# Mutational analysis of a nanobody designed against a DUF1292 domain-containing protein

The starting design was a 121-residue nanobody (VHH) modelled against a helix and neighbouring strands of the DUF1292 domain-containing protein from Negativicoccus succinicivorans. All structures and changes in binding were computed, and none was checked by experiment.

Target sequence: MNDTEVKERLAELGVVETEAEDEVLLVQDFADGRYAVITDSEGRAPETFAEELYWTLYADDGEFLWTVTIQDGAALADLLAAGAGDEDLITRMSDLRAKNTEEFLNRQ

Starting nanobody: QVQLQESGGGLVQPGGSLRLSCAASGFDISTNDMYWVRQAPEKGLEWVSTIIFDTDKTYYKESVKGRFTVSRDNAKNTLYLQMNSLKPEDAAQYYCATGSLFGGKIKLSYRGQGTQVTVSS

Modelled complex:
């Protein structure tokens, strides 16, 4: 799946390009006012979806909550497509965050 | 305003015990992975322990495993580190912090001012 196909699939799954202060952000809103921002490793909108992406959850007032590393854009799209609603998705993302962190800490 | 305040440090002899506390305000520790890190003179920050917020699973640096125990009281919004069988190499400034895995490393978001642990005969 190329970058164009991934981007189109993410858009169909509710990921929206949003302009903020001369930059474009990829944002996913939730019903309770929380939102996620999808970035590259520099914290900017990804120029490619073939590399690691970062899905970061924020509270409704913009306070940082946590971030999870996703293998690539196709993996992100698959995670979003499998969801059974906001809380299911956020729980599965948090589970992945915990698993990734555990694997990293076990190698320390 | 987010604040983390460590306490409970002090002077102890080798083999002794200390219990560190970290009182958090301005955010909820029940929705944040919490970290203990330490810094000895002329050294960088060293990871000591982590508690994962959604599972309560705990992880420890190998050299402290079996001697240190991280825990939390969500109702008091407070993180703890029970340190037993203290060794001279455990002497350091101890900090509690929030953080996430980012770019292949733990990036700390907030960190307290720390509390000093001194181990001497």
């Amino acid at each position: 799946m190329n970058d164009t196909e991934v981007k189109e699939r993410l858009a169909e799954l509710g990921v929206v390009e949003t302009e903020a202060e001369d930059e474009v952000l990829l944002v996913q809103d939730f019903a309770d006012g929380r939102y996620a921002v999808i970035t590259d490793s520099e914290g900017r909108a990804p120029e490619t979806f073939a590399e690691e992406l970062y899905w970061t959850l924020y509270a409704d007032d913009g306070e940082f909550l946590w971030t999870v590393t996703i293998q690539d854009g196709a993996a992100l799209a698959d995670l979003l497509a499998a969801g059974a609603g906001d809380e299911d998705l956020i729980t599965r993302m948090s589970d992945l965050r915990a698993k990734n962190t555990e694997e990293f800490l076990n190698r320390q | 305003q987010v604040q983390l305040q460590e306490s409970g440090g002090g002077l102890v002899q080798p083999g002794g015990s200390l219990r560190l506390s970290c009182a958090a305000s301005g955010f909820d520790i029940s929705t944040n992975d919490m970290y203990w890190v330490r810094q000895a003179p002329e050294k960088g920050l060293e990871w000591v322990s982590t508690i994962i917020f959604d599972t309560d699973k705990t992880y420890y640096k190998e050299s402290v495993k079996g001697r240190f125990t991280v825990s939390r009281d969500n109702a008091k919004n407070t993180l703890y580190l029970q340190m037993n069988s203290l060794k001279p190499e455990d002497a350091a400034q101890y900090y509690c912090a929030t953080g996430s895995l980012f770019g292949g490393k733990i990036k700390l978001s907030y960190r307290g001012q720390g509390t000093q642990v001194t181990v001497s005969s």

Residues are numbered sequentially along each chain, not by an antibody scheme. The nanobody's framework residue Trp47 and CDR2 residues Thr50, Ile52, Phe53 and Tyr59 lay along the target helix. Its Asp33 and Asp54 formed salt bridges with target Arg97, and its Lys57 with target Glu102. In CDR3, Leu101 and Ile106 rested against target Phe104, while Phe102 reached target Ser41 and Tyr54.

All mutations were in the nanobody. Each variant was built on, and compared with, the best design at that point, termed the template.

## 1. D33E

The CDR1 mutation D33E weakened predicted binding. Asp33 had formed a salt bridge with target Arg97, whereas Glu33 packed against Arg97 and Thr101 and hydrogen-bonded to the latter. Nanobody Phe53 also exchanged target Trp66 and Arg97 for Ala98. The longer side chain probably disturbed the local fit despite conserving the charge.

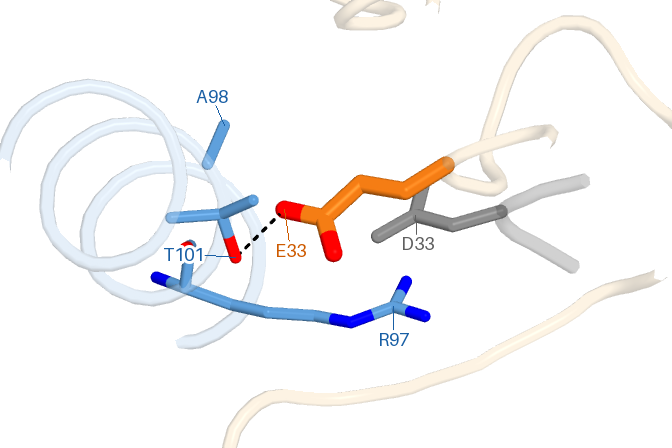
D33E near target Arg97, Ala98 and Thr101, with the old side chain gray, the new one orange and target residues blue. Dashes in these pictures mark polar contacts in a single prediction; the text counts only contacts that most of the models share.

## 2. S100T/L101F/I106L

With S100T/L101F/I106L in CDR3, predicted binding was much weaker. In the template, Ser100 grazed target Phe64, Trp66 and Thr67, while Leu101 and Ile106 shared target Phe104. The variant could not be placed reliably on the target. Crowding by the ring at position 101 was a plausible cause, although no mutation was isolated.

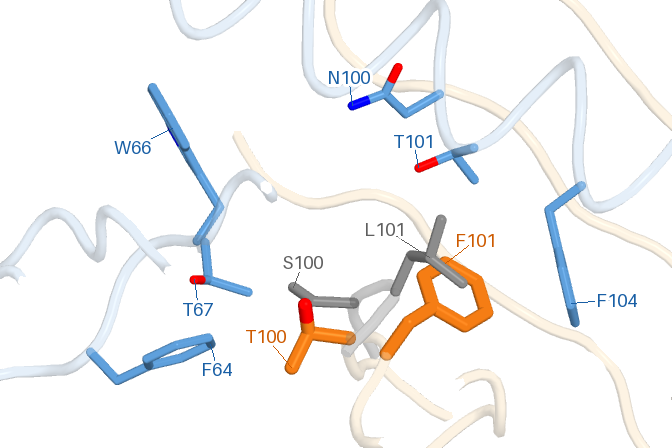
L101F and S100T overlaid on the template's pose, near target Phe64, Thr67, Asn100 and Phe104.

## 3. F27K/L101D

F27K/L101D gave weaker predicted binding. In CDR1, Lys27 lost the marginal contact of Phe27 with target Glu63. In CDR3, Asp101 replaced leucine's packing against target Asn100 and Phe104 with hydrogen bonds to Thr69 and Asn100, and the nanobody shifted. These bonds may not have repaid the cost of withdrawing a carboxylate from water.

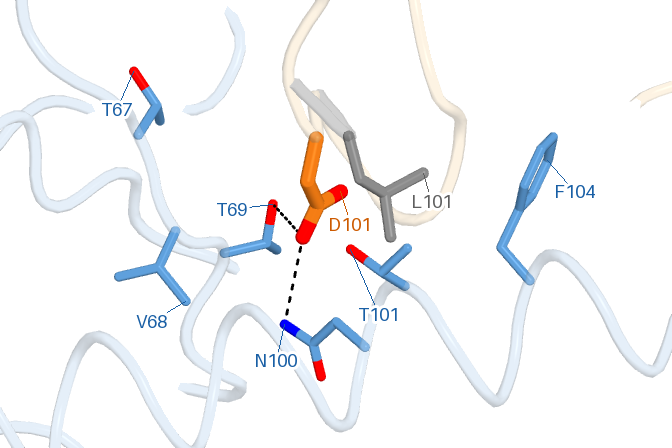
L101D among target Thr69, Asn100, Thr101 and Phe104.

## 4. T31I/S100H

Predicted binding was stronger with T31I/S100H, which became the template. In CDR3, His100 packed against target Phe64 and Thr67, which serine had only brushed. In CDR1, Thr31 had lightly touched target Leu65 and Trp66, and Ile31 made no persistent contact. The longer reach at position 100 seemed the likelier explanation, but the mutations were not tested separately.

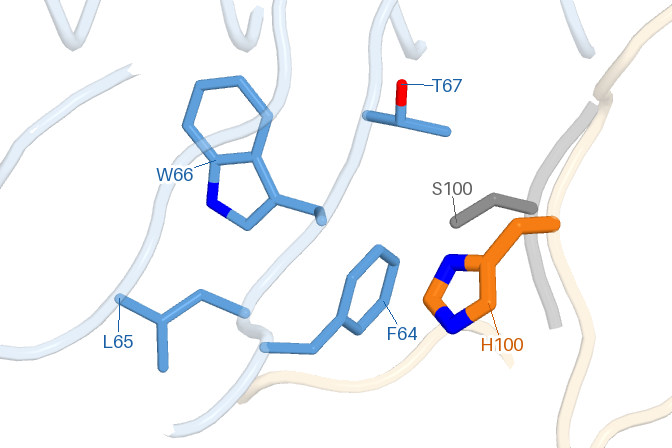
S100H beside target Phe64, Leu65, Trp66 and Thr67.

## 5. Y35I/Y59T/L101Y

Y35I/Y59T/L101Y, one mutation in each CDR, made predicted binding much weaker. Tyr35 had skimmed the target helix, Tyr59 had hydrogen-bonded to target Glu102 and covered Leu105, and Leu101 had met target Asn100 and Phe104. No dependable bound arrangement emerged for the variant. Either the loss of tyrosine contacts or the added bulk at position 101 could have contributed.

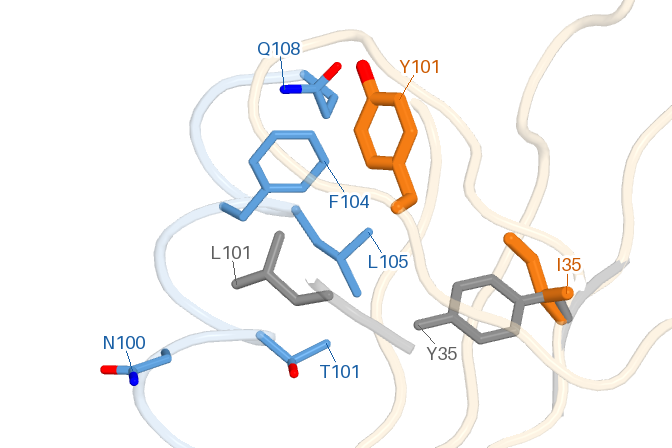
L101Y and Y35I superimposed on the template's pose, with target Asn100, Thr101, Phe104 and Leu105.

## 6. I52V/G104D

The I52V/G104D variant showed weaker predicted binding. Shortening CDR2 residue 52 moved its contact from target Thr101 to Ala98. In CDR3, Asp104 remained, like glycine, at the fringe of target Phe104, while neighbouring Gly103 switched its backbone hydrogen bond from target Tyr54 to Thr69. Replacing a flexible glycine may have strained the loop.

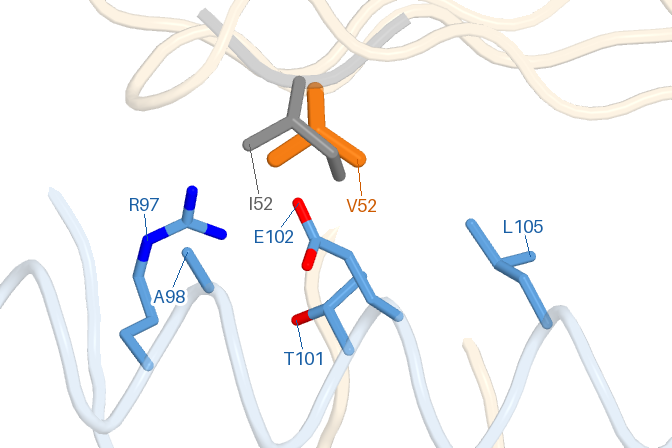
I52V facing target Ala98, Thr101, Glu102 and Leu105.

## 7. H100T/L101I

Predicted binding weakened with the CDR3 pair H100T/L101I. Thr100 kept histidine's contact with target Phe64 but not with Thr67. Ile101 stayed against target Phe104 and exchanged Asn100 for Thr101. Both new side chains branch close to the backbone, which may have suited this loop poorly.

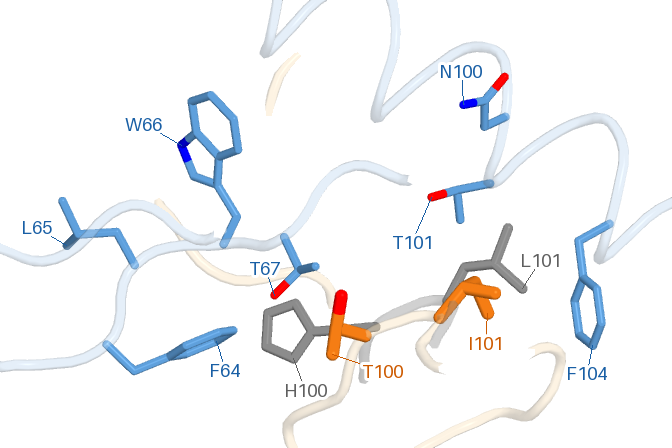
L101I and H100T with target Phe64, Thr67, Thr101 and Phe104.

## 8. D54Q/K57Q/G104W

Much weaker binding was predicted for D54Q/K57Q/G104W. In CDR2, Gln54 retained a hydrogen bond to target Ser94 but reduced the Arg97 salt bridge to a hydrogen bond, and residue 57 stayed in marginal contact with target Glu102. In CDR3, Trp104 hydrogen-bonded to target Glu52, whereas glycine had grazed Phe104. The lost charge pair or the bulky indole may have outweighed that new bond.

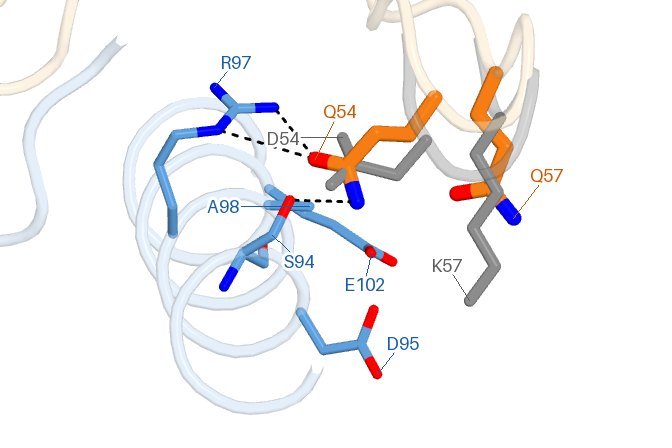
D54Q and K57Q near target Ser94, Asp95, Arg97 and Glu102.

## 9. D54N/F102Y

D54N/F102Y greatly weakened predicted binding. Neutral Asn54 hydrogen-bonded to target Asp95, removing a close pair of like charges, but gave up Ser94 and Arg97. Nanobody Asp33 lost its Arg97 salt bridge too. In CDR3, Tyr102 preserved the packing against target Ser41 and Tyr54 and added a hydrogen bond to the Ser41 backbone. The loss of both salt bridges was a possible cause, although a cost from the new hydroxyl could not be excluded.

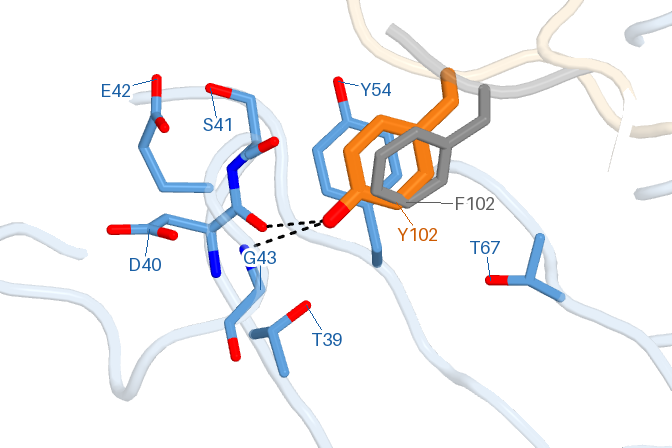
F102Y beside target Ser41, Glu42, Tyr54 and Thr67.

## 10. L101A

L101A strengthened predicted binding and was carried forward. Leu101 had packed against target Asn100 and Phe104. Ala101 kept the Phe104 contact and met target Thr101, hydrogen-bonding to it through the backbone. The nanobody shifted, bringing its Phe27 onto target Phe64 and its Ile31 onto target Leu65, with a hydrogen bond from the Ile31 backbone to target Arg97. The smaller side chain apparently allowed a fit that compensated for losing the bonds from Asp33 to target Arg97 and from Asp54 to target Ser94.

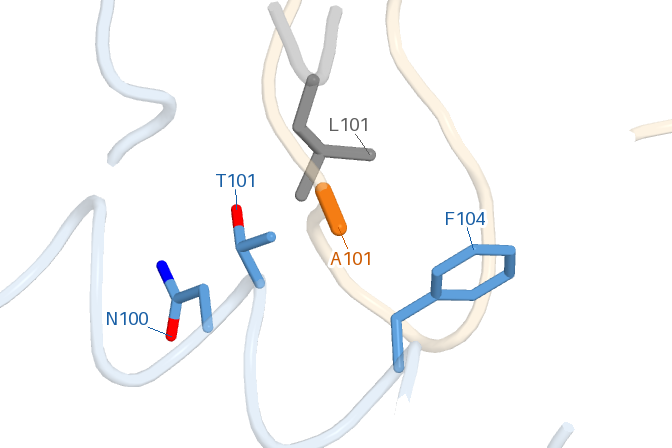
L101A against target Asn100, Thr101 and Phe104.

## 11. Y110L

Predicted binding was weaker after the CDR3 mutation Y110L. Tyr110 had rested on target Phe64, whereas leucine found no stable partner, and nanobody Thr50 also lost contact with target Leu105. Hydrophobicity alone seemed insufficient here, perhaps because Phe64 required the reach and flat face of a ring.

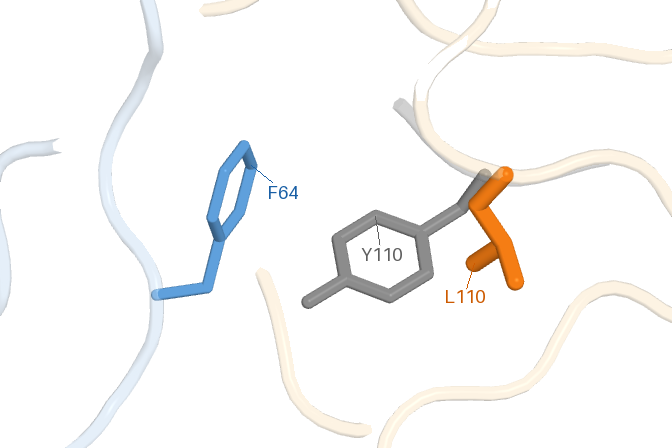
Y110L next to target Phe64.

## 12. F27R/H100R/F102L

F27R/H100R/F102L led to much weaker predicted binding. In the template, Phe27 packed against target Phe64, His100 lay along the target strand from Thr67 to Thr69, and Phe102 covered target Glu52, Thr69 and Gln71. The variant's placement was too uncertain to assign contacts. Removing three rings while adding two positive charges probably disrupted this surface, but the individual effects were unresolved.

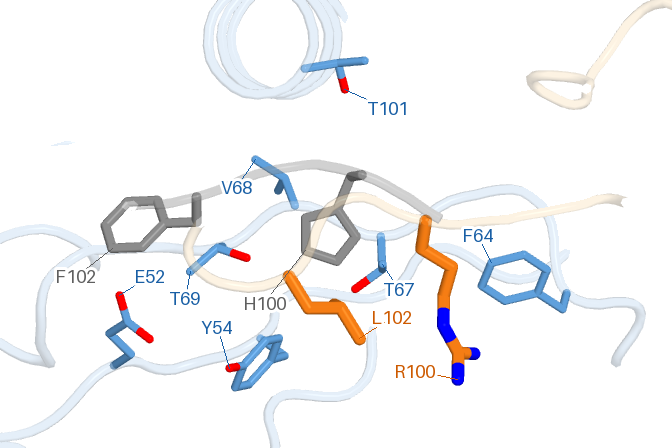
H100R and F102L with target Glu52, Tyr54, Thr67 and Thr69.

## 13. A101H/K105W/Y110V

For A101H/K105W/Y110V, all in CDR3, predicted binding was much weaker. Ala101 had sat against target Thr101 and Phe104, Lys105 had brushed Phe104, and Tyr110 had engaged target Phe64. No reliable complex was obtained. The result was consistent with the earlier indications that position 101 favored a small residue and position 110 a ring.

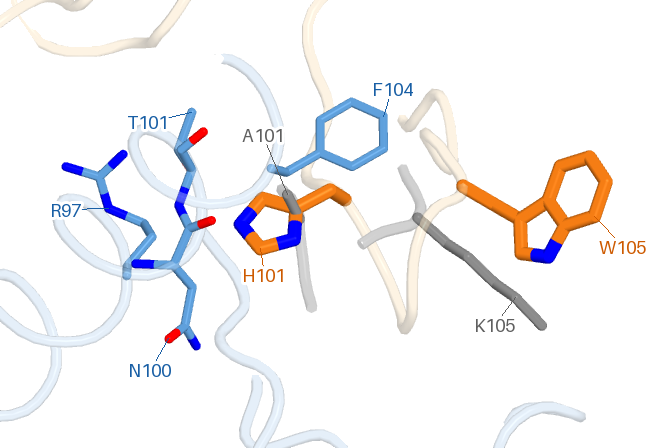
A101H and K105W near target Asn100, Thr101 and Phe104.

## 14. H100Q/I106L/S109G

The CDR3 variant H100Q/I106L/S109G had stronger predicted binding and became the template. Gln100 kept a hydrogen bond to target Thr69, bonded to the backbone of Thr67 instead of Thr69, and packed against Tyr54 and Thr67. Leu106 took over isoleucine's contact with target Phe104, and Gly109 gave up serine's contact with target Phe64. The backbone of nanobody Gly103 gained a hydrogen bond to target Arg107. The loop may have settled better as a whole, and no single mutation could be credited.

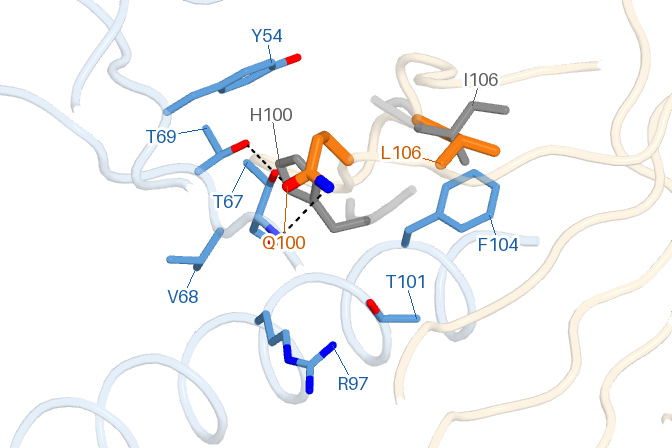
H100Q and I106L among target Tyr54, Thr67, Thr69 and Phe104.

## 15. I31Y

I31Y in CDR1 weakened predicted binding. Ile31 had packed against target Leu65 and hydrogen-bonded through its backbone to target Arg97, whereas Tyr31 only skimmed Leu65 and Trp66. The ring probably fitted less well than the compact aliphatic side chain, and the return of the salt bridge from nanobody Asp33 to Arg97 did not compensate.

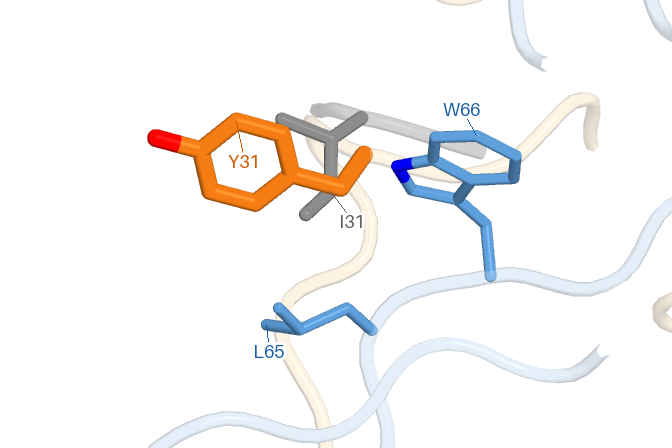
I31Y beside target Leu65 and Trp66.

## 16. G26N/G103K/G104Y

Weaker binding was predicted for G26N/G103K/G104Y. In CDR1, residue 26 remained at the edge of target Glu63. In CDR3, Lys103 lost glycine's backbone hydrogen bond to target Arg107, and Tyr104 made only glancing contacts with target Phe104 and Arg107. The new side chains may have restricted the backbone without supplying firm contacts of their own.

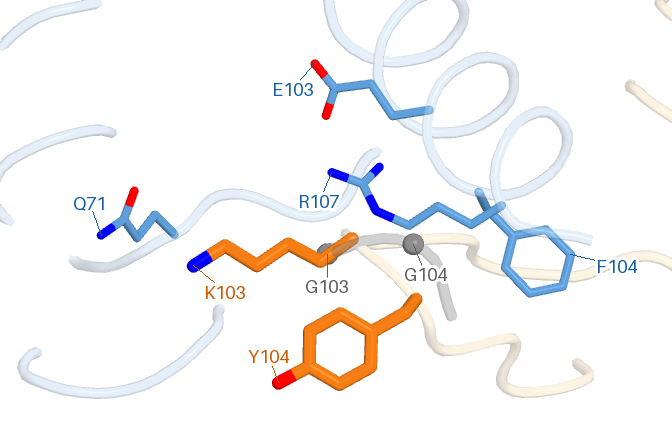
G103K and G104Y near target Gln71, Glu103, Phe104 and Arg107.

## 17. I52Y

With the single CDR2 mutation I52Y, predicted binding became much weaker. Ile52 had lightly touched target Thr101 and Leu105, while Tyr52 packed against target Arg97 and Ala98. Nanobody Lys107 lost its hydrogen bond to the backbone of target Ser41. These contacts did not explain the size of the effect, although the ring may have been too large to sit comfortably against the helix.

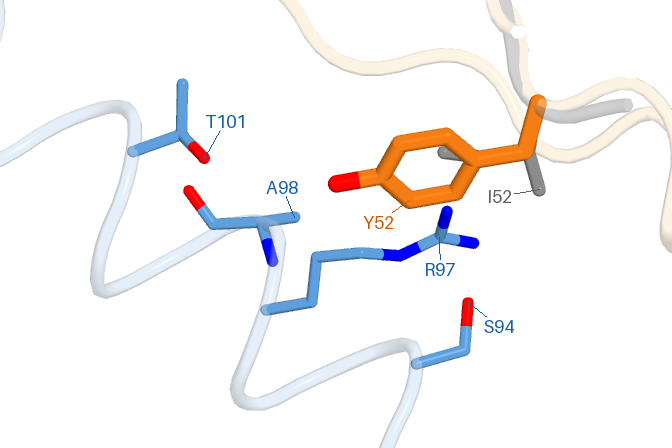
I52Y with the template laid onto the variant's pose, near target Ser94, Arg97, Ala98 and Thr101.

## 18. F27W

F27W in CDR1 made predicted binding much weaker. Tryptophan, like phenylalanine, packed against target Phe64. Nanobody Ile31 lost its backbone hydrogen bond to target Arg97, which instead formed salt bridges with nanobody Asp33 and Asp54. The larger ring may have displaced CDR1, but the contacts alone did not account for so large a loss.

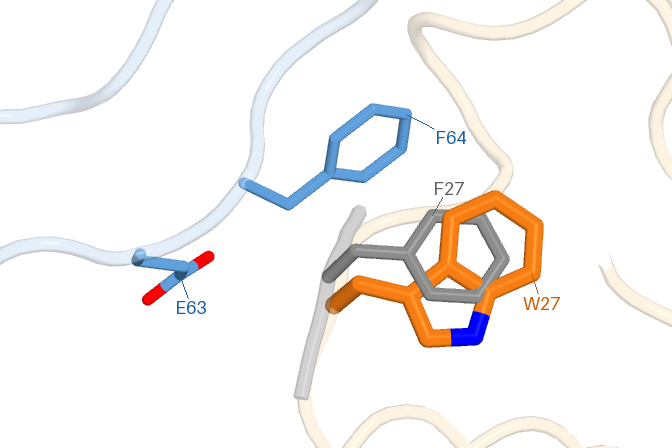
F27W next to target Glu63 and Phe64.

## 19. Q100L

Q100L left predicted binding essentially unchanged, and the template was retained. Leu100 preserved the packing against target Tyr54 and Thr67 without glutamine's hydrogen bonds. Nanobody Lys107 traded its links to target Ser41 and Glu42 for a hydrogen bond to Tyr54. Filling the space at position 100 therefore appeared to matter more than polarity.

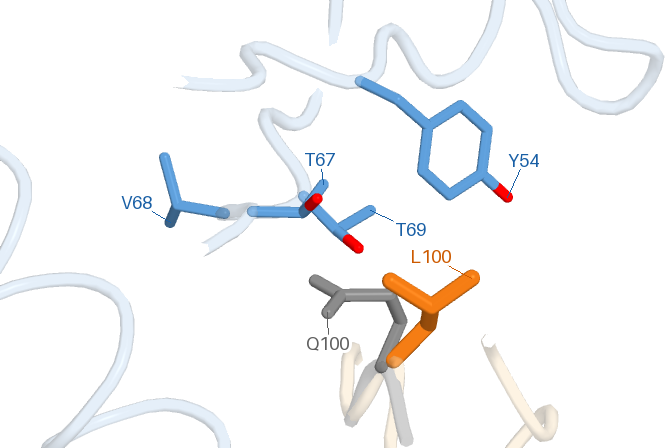
Q100L against target Tyr54, Thr67, Val68 and Thr69.

## Final design and preferences of the target

The best design was variant 14, which carried T31I/S100Q/L101A/I106L/S109G relative to the start. Its predicted binding was much stronger than that of the starting nanobody, and its interface was modelled with confidence.

Final nanobody: QVQLQESGGGLVQPGGSLRLSCAASGFDISINDMYWVRQAPEKGLEWVSTIIFDTDKTYYKESVKGRFTVSRDNAKNTLYLQMNSLKPEDAAQYYCATGQAFGGKLKLGYRGQGTQVTVSS

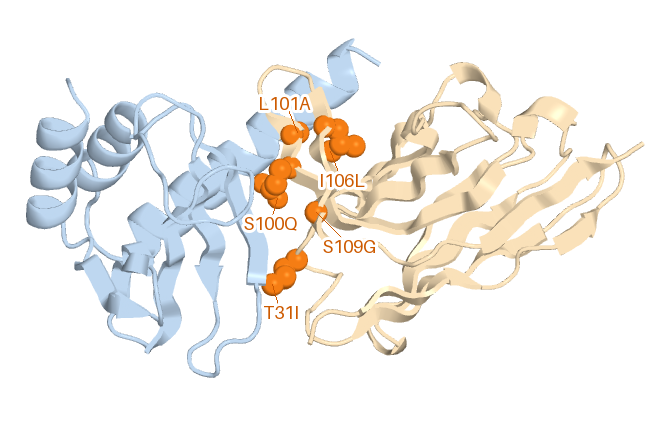
The final complex, with the target pale blue, the nanobody pale orange and side chains that differ from the start as orange spheres.

The predictions favored a binder that covered both the target helix and the adjoining strand, largely with nonpolar side chains. On the helix, nanobody Trp47, Thr50 and Tyr59 surrounded target Leu105, Trp47 and Leu106 met target Phe104, and Phe53 lay against target Arg97 and Ala98. At the start of the strand, nanobody Val2, Phe27 and Tyr110 gathered around target Phe64, with Ile31 on target Leu65. Single mutations supported phenylalanine over tryptophan at position 27, isoleucine over tyrosine at 31 and 52, and tyrosine over leucine at 110.

In CDR3, the favored pattern was a medium-sized residue at position 100, either glutamine or leucine, against target Tyr54 and Thr67, followed by a small alanine at 101. Phe102 then covered target Glu52, Thr69 and Gln71, and the Gly103 backbone reached target Arg107.

The predictions argued against enlarging nanobody positions 27, 31, 33 and 52, and against bulk at 101. Neutralizing Asp54 or replacing Gly103 or Gly104 was also disfavored, although only tested alongside other mutations. Extra salt bridges to target Arg97 did not ensure stronger predicted binding, which appeared to depend more on side chains of suitable size and shape.